Design review of a minibinder against a bacterial monooxygenase

Target monooxygenase: MNMNQHPANGGLSTEALSRATGLKPESIRVRLCRTGSYYGIKPRKLPNGRLLWPADSVDRLLSQKQEATA

Starting binder: MSEELKAFLNDPKARRLLKGALRRLRKKNPGMPMLDVLEANAGMLMKRFFNYARSFAAKQGVTDDEYAQNILAGGLVVLAEEVENQ

A model of the two together, with the target as the first chain:
Amino acid sequence: MNMNQHPANGGLSTEALSRATGLKPESIRVRLCRTGSYYGIKPRKLPNGRLLWPADSVDRLLSQKQEATA
Amino acid sequence: MSEELKAFLNDPKARRLLKGALRRLRKKNPGMPMLDVLEANAGMLMKRFFNYARSFAAKQGVTDDEYAQNILAGGLVVLAEEVENQ
Repeated sequence: MNMNQHPANGGLSTEALSRATGLKPESIRVRLCRTGSYYGIKPRKLPNGRLLWPADSVDRLLSQKQEATA
Repeated sequence: MSEELKAFLNDPKARRLLKGALRRLRKKNPGMPMLDVLEANAGMLMKRFFNYARSFAAKQGVTDDEYAQNILAGGLVVLAEEVENQ
């Protein structure tokens, strides 16, 4: 046991990312499938098939200040 | 591409249902690229076809709802590209 980090503590579910940003989970999933990332942010796939987004994903999305809607 | 997504895309009913909905959206959005049409309508499409995708995944032995959502999103992307090219 070398890490006390848990996925929930060190990352975001797609639902949490959706709730924090106001983006719909369906839009996040479709864009991820379309381009392989969500505006440059790549989740990890957990063994159960769920997605784990980096803990800083909300800050990164808000910092990008997208001027054109995709 | 996962084996489950390949199986979904080879299911004639899934193809007919999803492409039918995508073609109707194409008619409502002339000149718009189909992947943009899909992204603009992802919520409605995912909600409309979720139960079908969930049932399909369950027949493959997969009961995780997020897994069904992922194969549906992937299927919509692939089929939107097909509708674009037809």

All structures and outcomes here are computed predictions, untested by experiment.

Round 1 changes the binder's Glu39 to Tyr, Glu66 to Met and Gln69 to Glu. With these substitutions, the binder is predicted to grip the target worse. In the starting design, Glu39 forms salt bridges with target Arg31 and Arg34, Glu66 with target Arg29 and Arg50, and Gln69 hydrogen-bonds to that same Arg29. The variant cannot be placed reliably. Removing acids from an arginine-rich surface is a likely cause, though the effects cannot be separated.

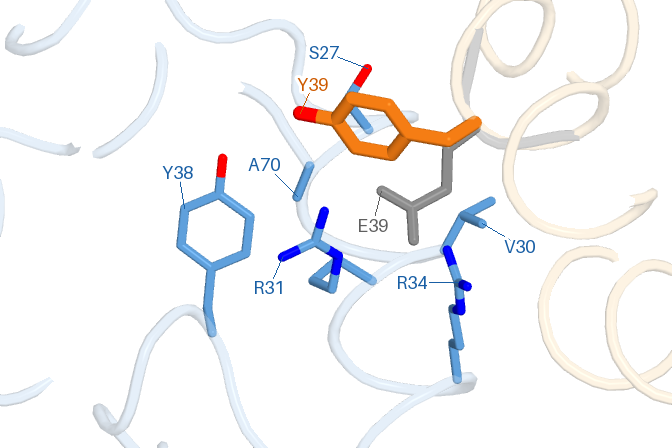
Glu39 to Tyr, overlaid on the earlier pose near target Arg31 and Arg34, with the old side chain gray, the new one orange and target residues blue. Dashes in these pictures mark polar contacts in a single prediction; only those that persist from model to model count as bonds in the text.

Round 2 changes Val77 to Met. Applied to the current lead, still the starting design, it disfavors predicted binding. Val77, in the binder's fourth helix, rests against target Cys33 and Arg34. The variant has no dependable pose, but methionine may be too long for this spot.

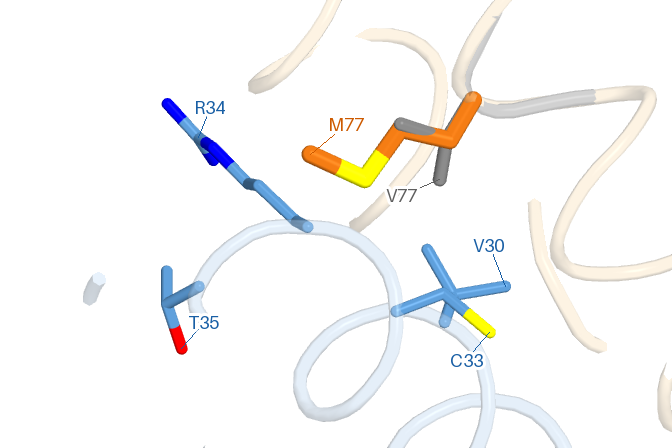
Val77 to Met, overlaid on the earlier pose near target Cys33 and Arg34.

In round 3, the Ala73 to Lys variant is expected to bind less tightly than the current lead. The binder's alanine lies against target Arg29 and Val30, and with lysine no clear binding mode emerges. A long, positive side chain plausibly crowds the site and repels the arginine.

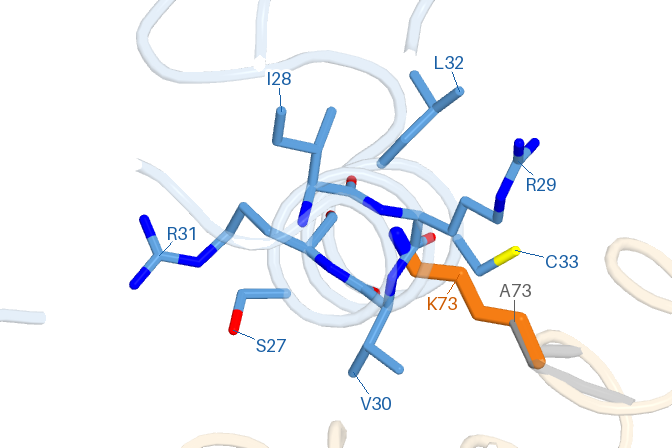
Ala73 to Lys, overlaid on the earlier pose near target Arg29 and Val30.

With Asn70 to Asp in round 4, the binder's modelled grip is about the same. Asn70 hydrogen-bonds to target Arg29. Aspartate could in principle pair with that arginine, but the variant's placement is too uncertain to tell. Asparagine stays.

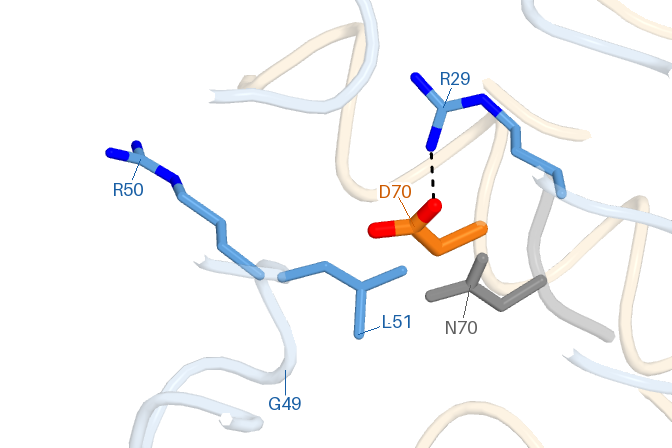
Asn70 to Asp, with target Arg29, Gly49, Arg50 and Leu51.

Round 5 combines Ala42 to Asn, Asn70 to Asp and Gly74 to Val, which together disfavor computed binding. In the lead, binder Ala42 sits against target Glu26 and Val30, while binder Gly74 just grazes target Cys33. The variant finds no convincing pose. Since Asp70 alone is neutral, added bulk at 42 or 74 is the likelier problem. None is kept.

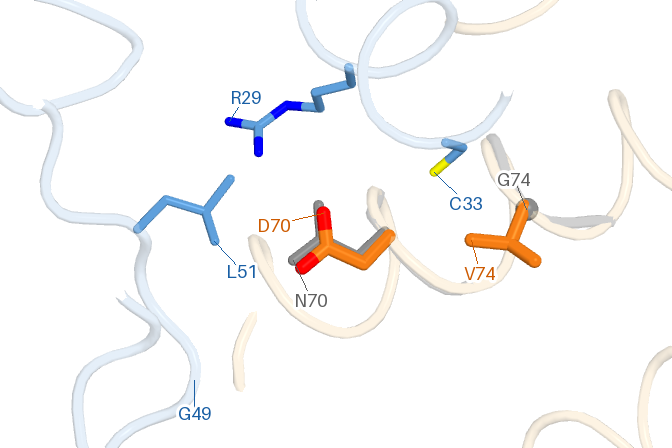
Asn70 to Asp and Gly74 to Val, overlaid on the earlier pose near target Arg29, Cys33, Gly49 and Leu51.

In round 6, the Gly43 to Glu variant is predicted to bind more tightly than the current lead. Glycine, in the binder's third helix, hardly reaches target Glu26. Glutamate lies against both Lys24 and Glu26 of the target and forms a salt bridge with the lysine. The new pairing and packing apparently outweigh the nearby negative charge of Glu26. This variant becomes the lead.

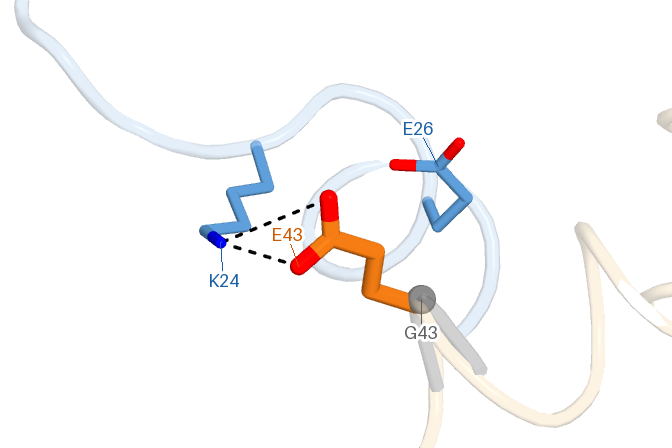
Gly43 to Glu, with target Lys24 and Glu26.

With Ala57 to Leu in round 7, the binder is expected to grip better. Neither residue at this third-helix position keeps contact with the target, but binder Asn70 now packs against target Leu51. Leucine may adjust how the binder's helices sit together, an indirect effect at most. It is carried forward.

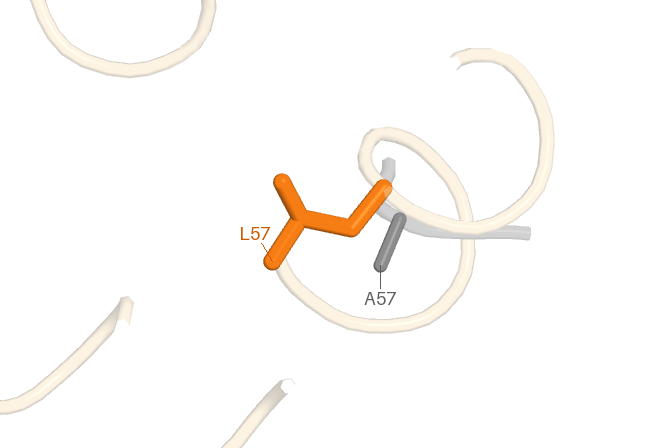
Ala57 to Leu, with no target residue near enough to draw.

Round 8 changes Leu9 to Ala in the binder's first helix, Gly31 to Asn in a loop and Met34 to Ala in the third helix. Applied to the current lead, the set favors predicted binding. None of these positions engages the target steadily before or after, and binder Glu66 stops packing against target Arg29, so the contacts do not explain the gain. All three are kept, without individual credit.

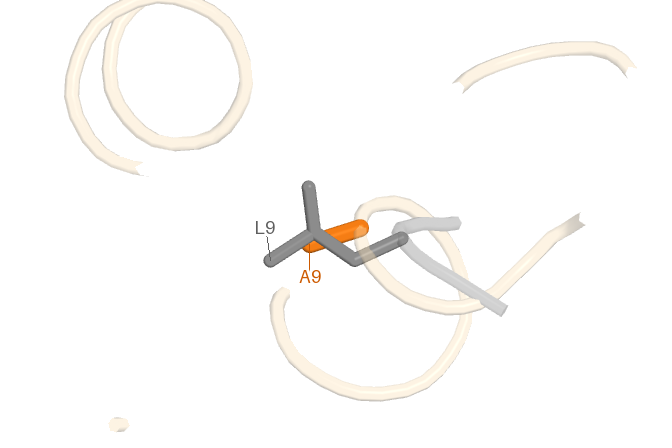
Leu9 to Ala, with no target residue in drawing range.

In round 9, the Gln86 to Glu variant is modelled as binding about as tightly as the current lead. The binder's last residue has no lasting target contact in either form, so the extra acid presumably lacks a partner. The lead is unchanged.

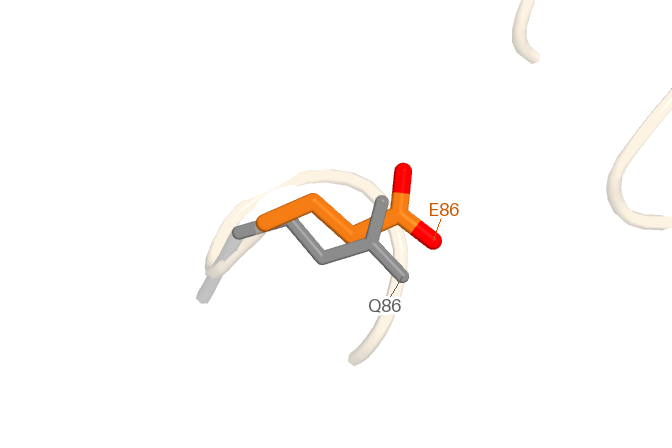
Gln86 to Glu, with no target residue close enough to show.

With Asp36 to Tyr in round 10, the binder's predicted grip worsens. Asp36, in the third helix, forms a salt bridge with target Arg34, which tyrosine only brushes. The neutral ring seems a poor replacement for the charge pair, and aspartate stays.

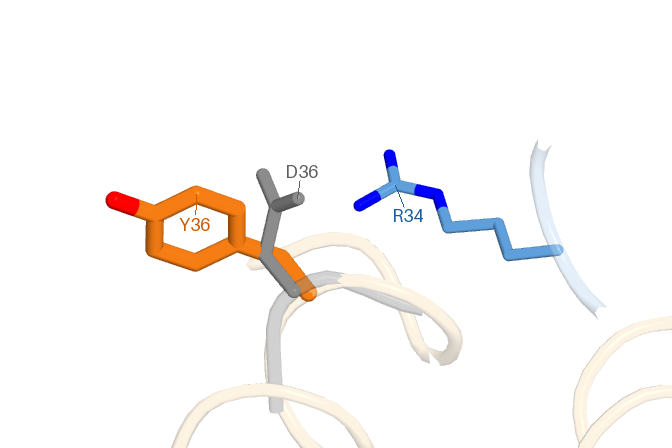
Asp36 to Tyr, with target Arg34.

Round 11 applies Leu38 to Trp to the current lead, and it strongly disfavors modelled binding. The binder's leucine packs against target Val30, whereas tryptophan holds no steady contact. Target Arg34 also loses its salt bridge with binder Asp36 and its packing with binder Glu39. The large ring probably does not fit and displaces this stretch of the third helix. Leucine is retained.

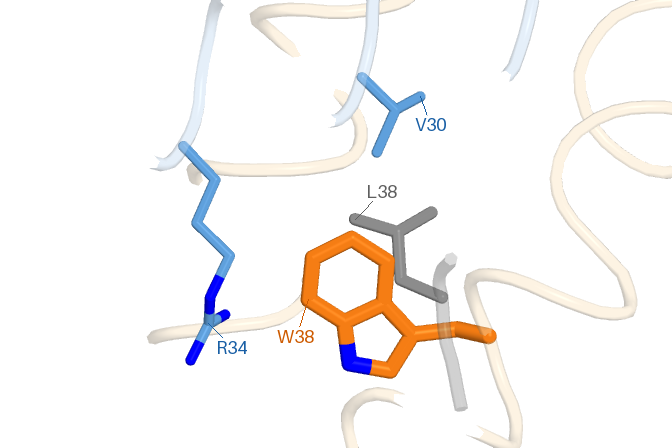
Leu38 to Trp, with target Val30 and Arg34.

In round 12, the variant carrying Leu38 to Ile, Asp64 to Trp and Glu66 to Arg is predicted to bind far less tightly than the current lead. Isoleucine preserves the contact with target Val30. In the binder's loop, Trp64 gives up the salt bridge to target Arg50 and leans on target Asn48. Binder Arg66 pairs with target Glu15, but puts positive charge beside target Arg29 and Arg50, the glutamate's former partners. Binder Glu39 also stops packing against target Arg34. Trading attraction for repulsion is the likeliest cause, although no substitution is isolated. The set is dropped.

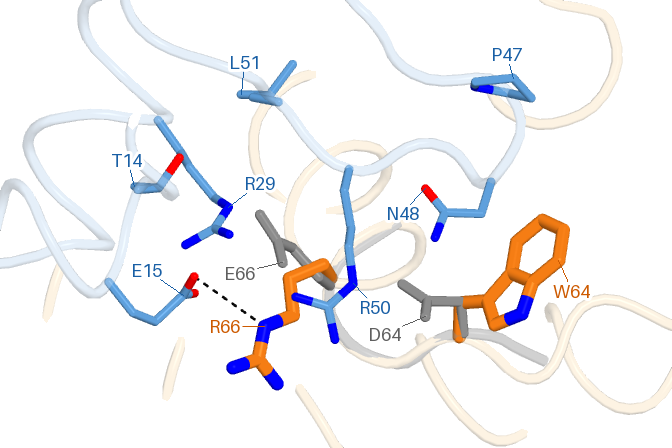
Glu66 to Arg and Asp64 to Trp, with target residues including Glu15, Arg29, Asn48 and Arg50.

With Arg26 to Lys in round 13, the computed grip is about the same. The swap preserves charge in the binder's second helix, and neither side chain has a stable target contact. Arginine stays.

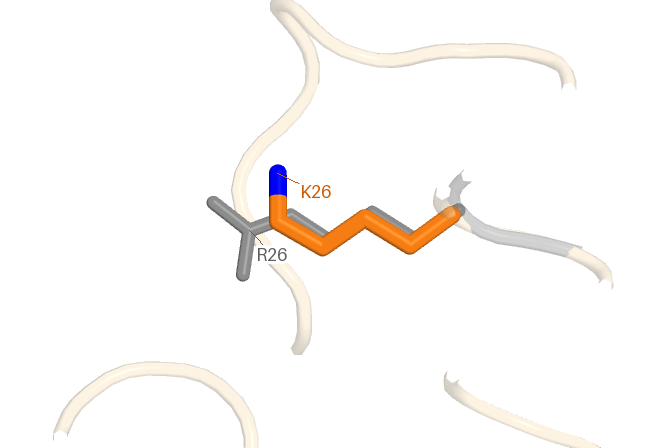
Binder Arg26 to Lys, with no target residue near enough to draw.

Round 14 changes Glu43 to Trp, Met46 to Lys and Ala73 to Val. Applied to the current lead, they strongly disfavor predicted binding. Beforehand, binder Glu43 pairs with target Lys24, binder Met46 rests on target Glu26, and binder Ala73 meets target Arg29 and Val30. Afterward there is no trustworthy pose, so any pairing of the new lysine with target Glu26 is speculative. The missing acid and the branched side chain at 73 may both contribute. The lead stands.

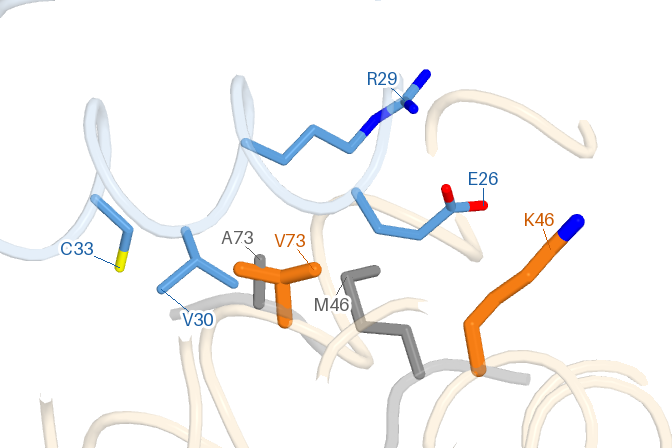
Ala73 to Val and Met46 to Lys, with target Glu26, Arg29, Val30 and Cys33.

In round 15, the Gln69 to Gly variant is expected to bind less tightly than the current lead. The binder's glutamine packs against target Arg29, which glycine scarcely reaches. Binder Glu66 loses its salbridge partner Arg29, and binder Ala42 no longer packs against target Glu26, although binder Met46 gains contact with target Val30. Glutamine may help position the arginine, and glycine may also loosen the fourth helix. Glutamine is retained.

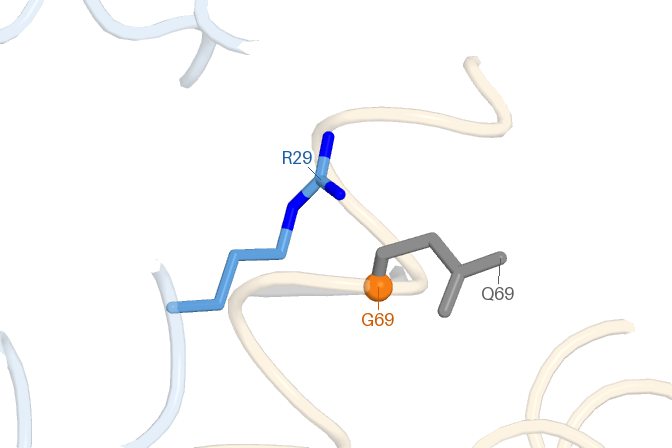
Gln69 to Gly, with target Arg29.

With Ser2 to Tyr in round 16, the binder is predicted to grip worse. Neither residue, in the binder's opening loop, touches the target consistently, so the contacts leave this loss unexplained. Serine stays.

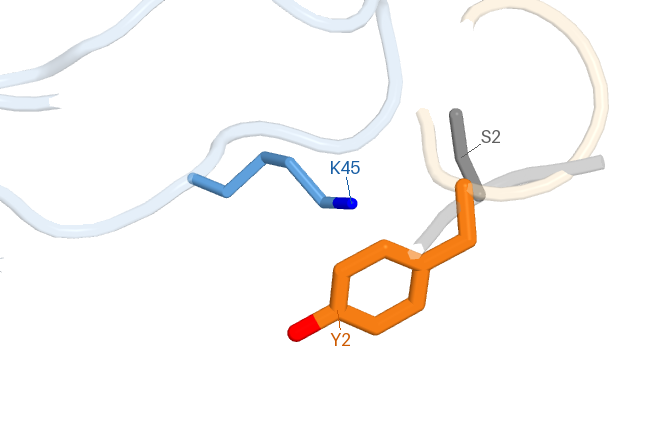
Ser2 to Tyr, with target Lys45.

The best design is the lead from round 8, carrying Leu9 to Ala, Gly31 to Asn, Met34 to Ala, Gly43 to Glu and Ala57 to Leu. It is predicted to bind far better than the start, and its interface is modelled with confidence.

Final binder: MSEELKAFANDPKARRLLKGALRRLRKKNPNMPALDVLEANAEMLMKRFFNYARSFLAKQGVTDDEYAQNILAGGLVVLAEEVENQ

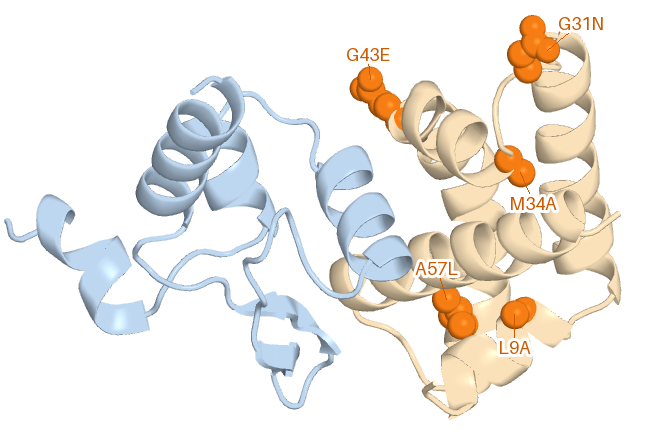
The final complex, with the target pale blue, the binder pale orange and side chains that differ from the start as orange spheres.

The predictions favor a binder that meets this target's positive charges with well-placed acids: Asp36 for target Arg34, Glu39 for target Arg31 and Arg34, Glu43 for target Lys24, Asp64 for target Arg50, and Glu66 for target Arg29 and Arg50. Single substitutions support the acids at 36 and 43, while the others rest on contacts and combined changes. The binder's Gln69 and Asn70 supply polar side chains around target Arg29, and Asn70 also reaches the backbone of target Gly49, against which binder Tyr67 packs.

Among these charges, the predictions favor modest nonpolar side chains on the binder: Leu38, Ala42 and Ala73 around target Val30, and Val77 against target Cys33 and Arg34. Binder Leu35 and Met46 add packing against target Arg34 and Glu26, respectively. The changes to avoid are extra bulk at binder positions 38, 73 and 77, glycine at 69, loss of paired acids, and positive charge beside the target's arginines. Positions away from the interface can shift predicted binding either way, so they cannot be assumed neutral.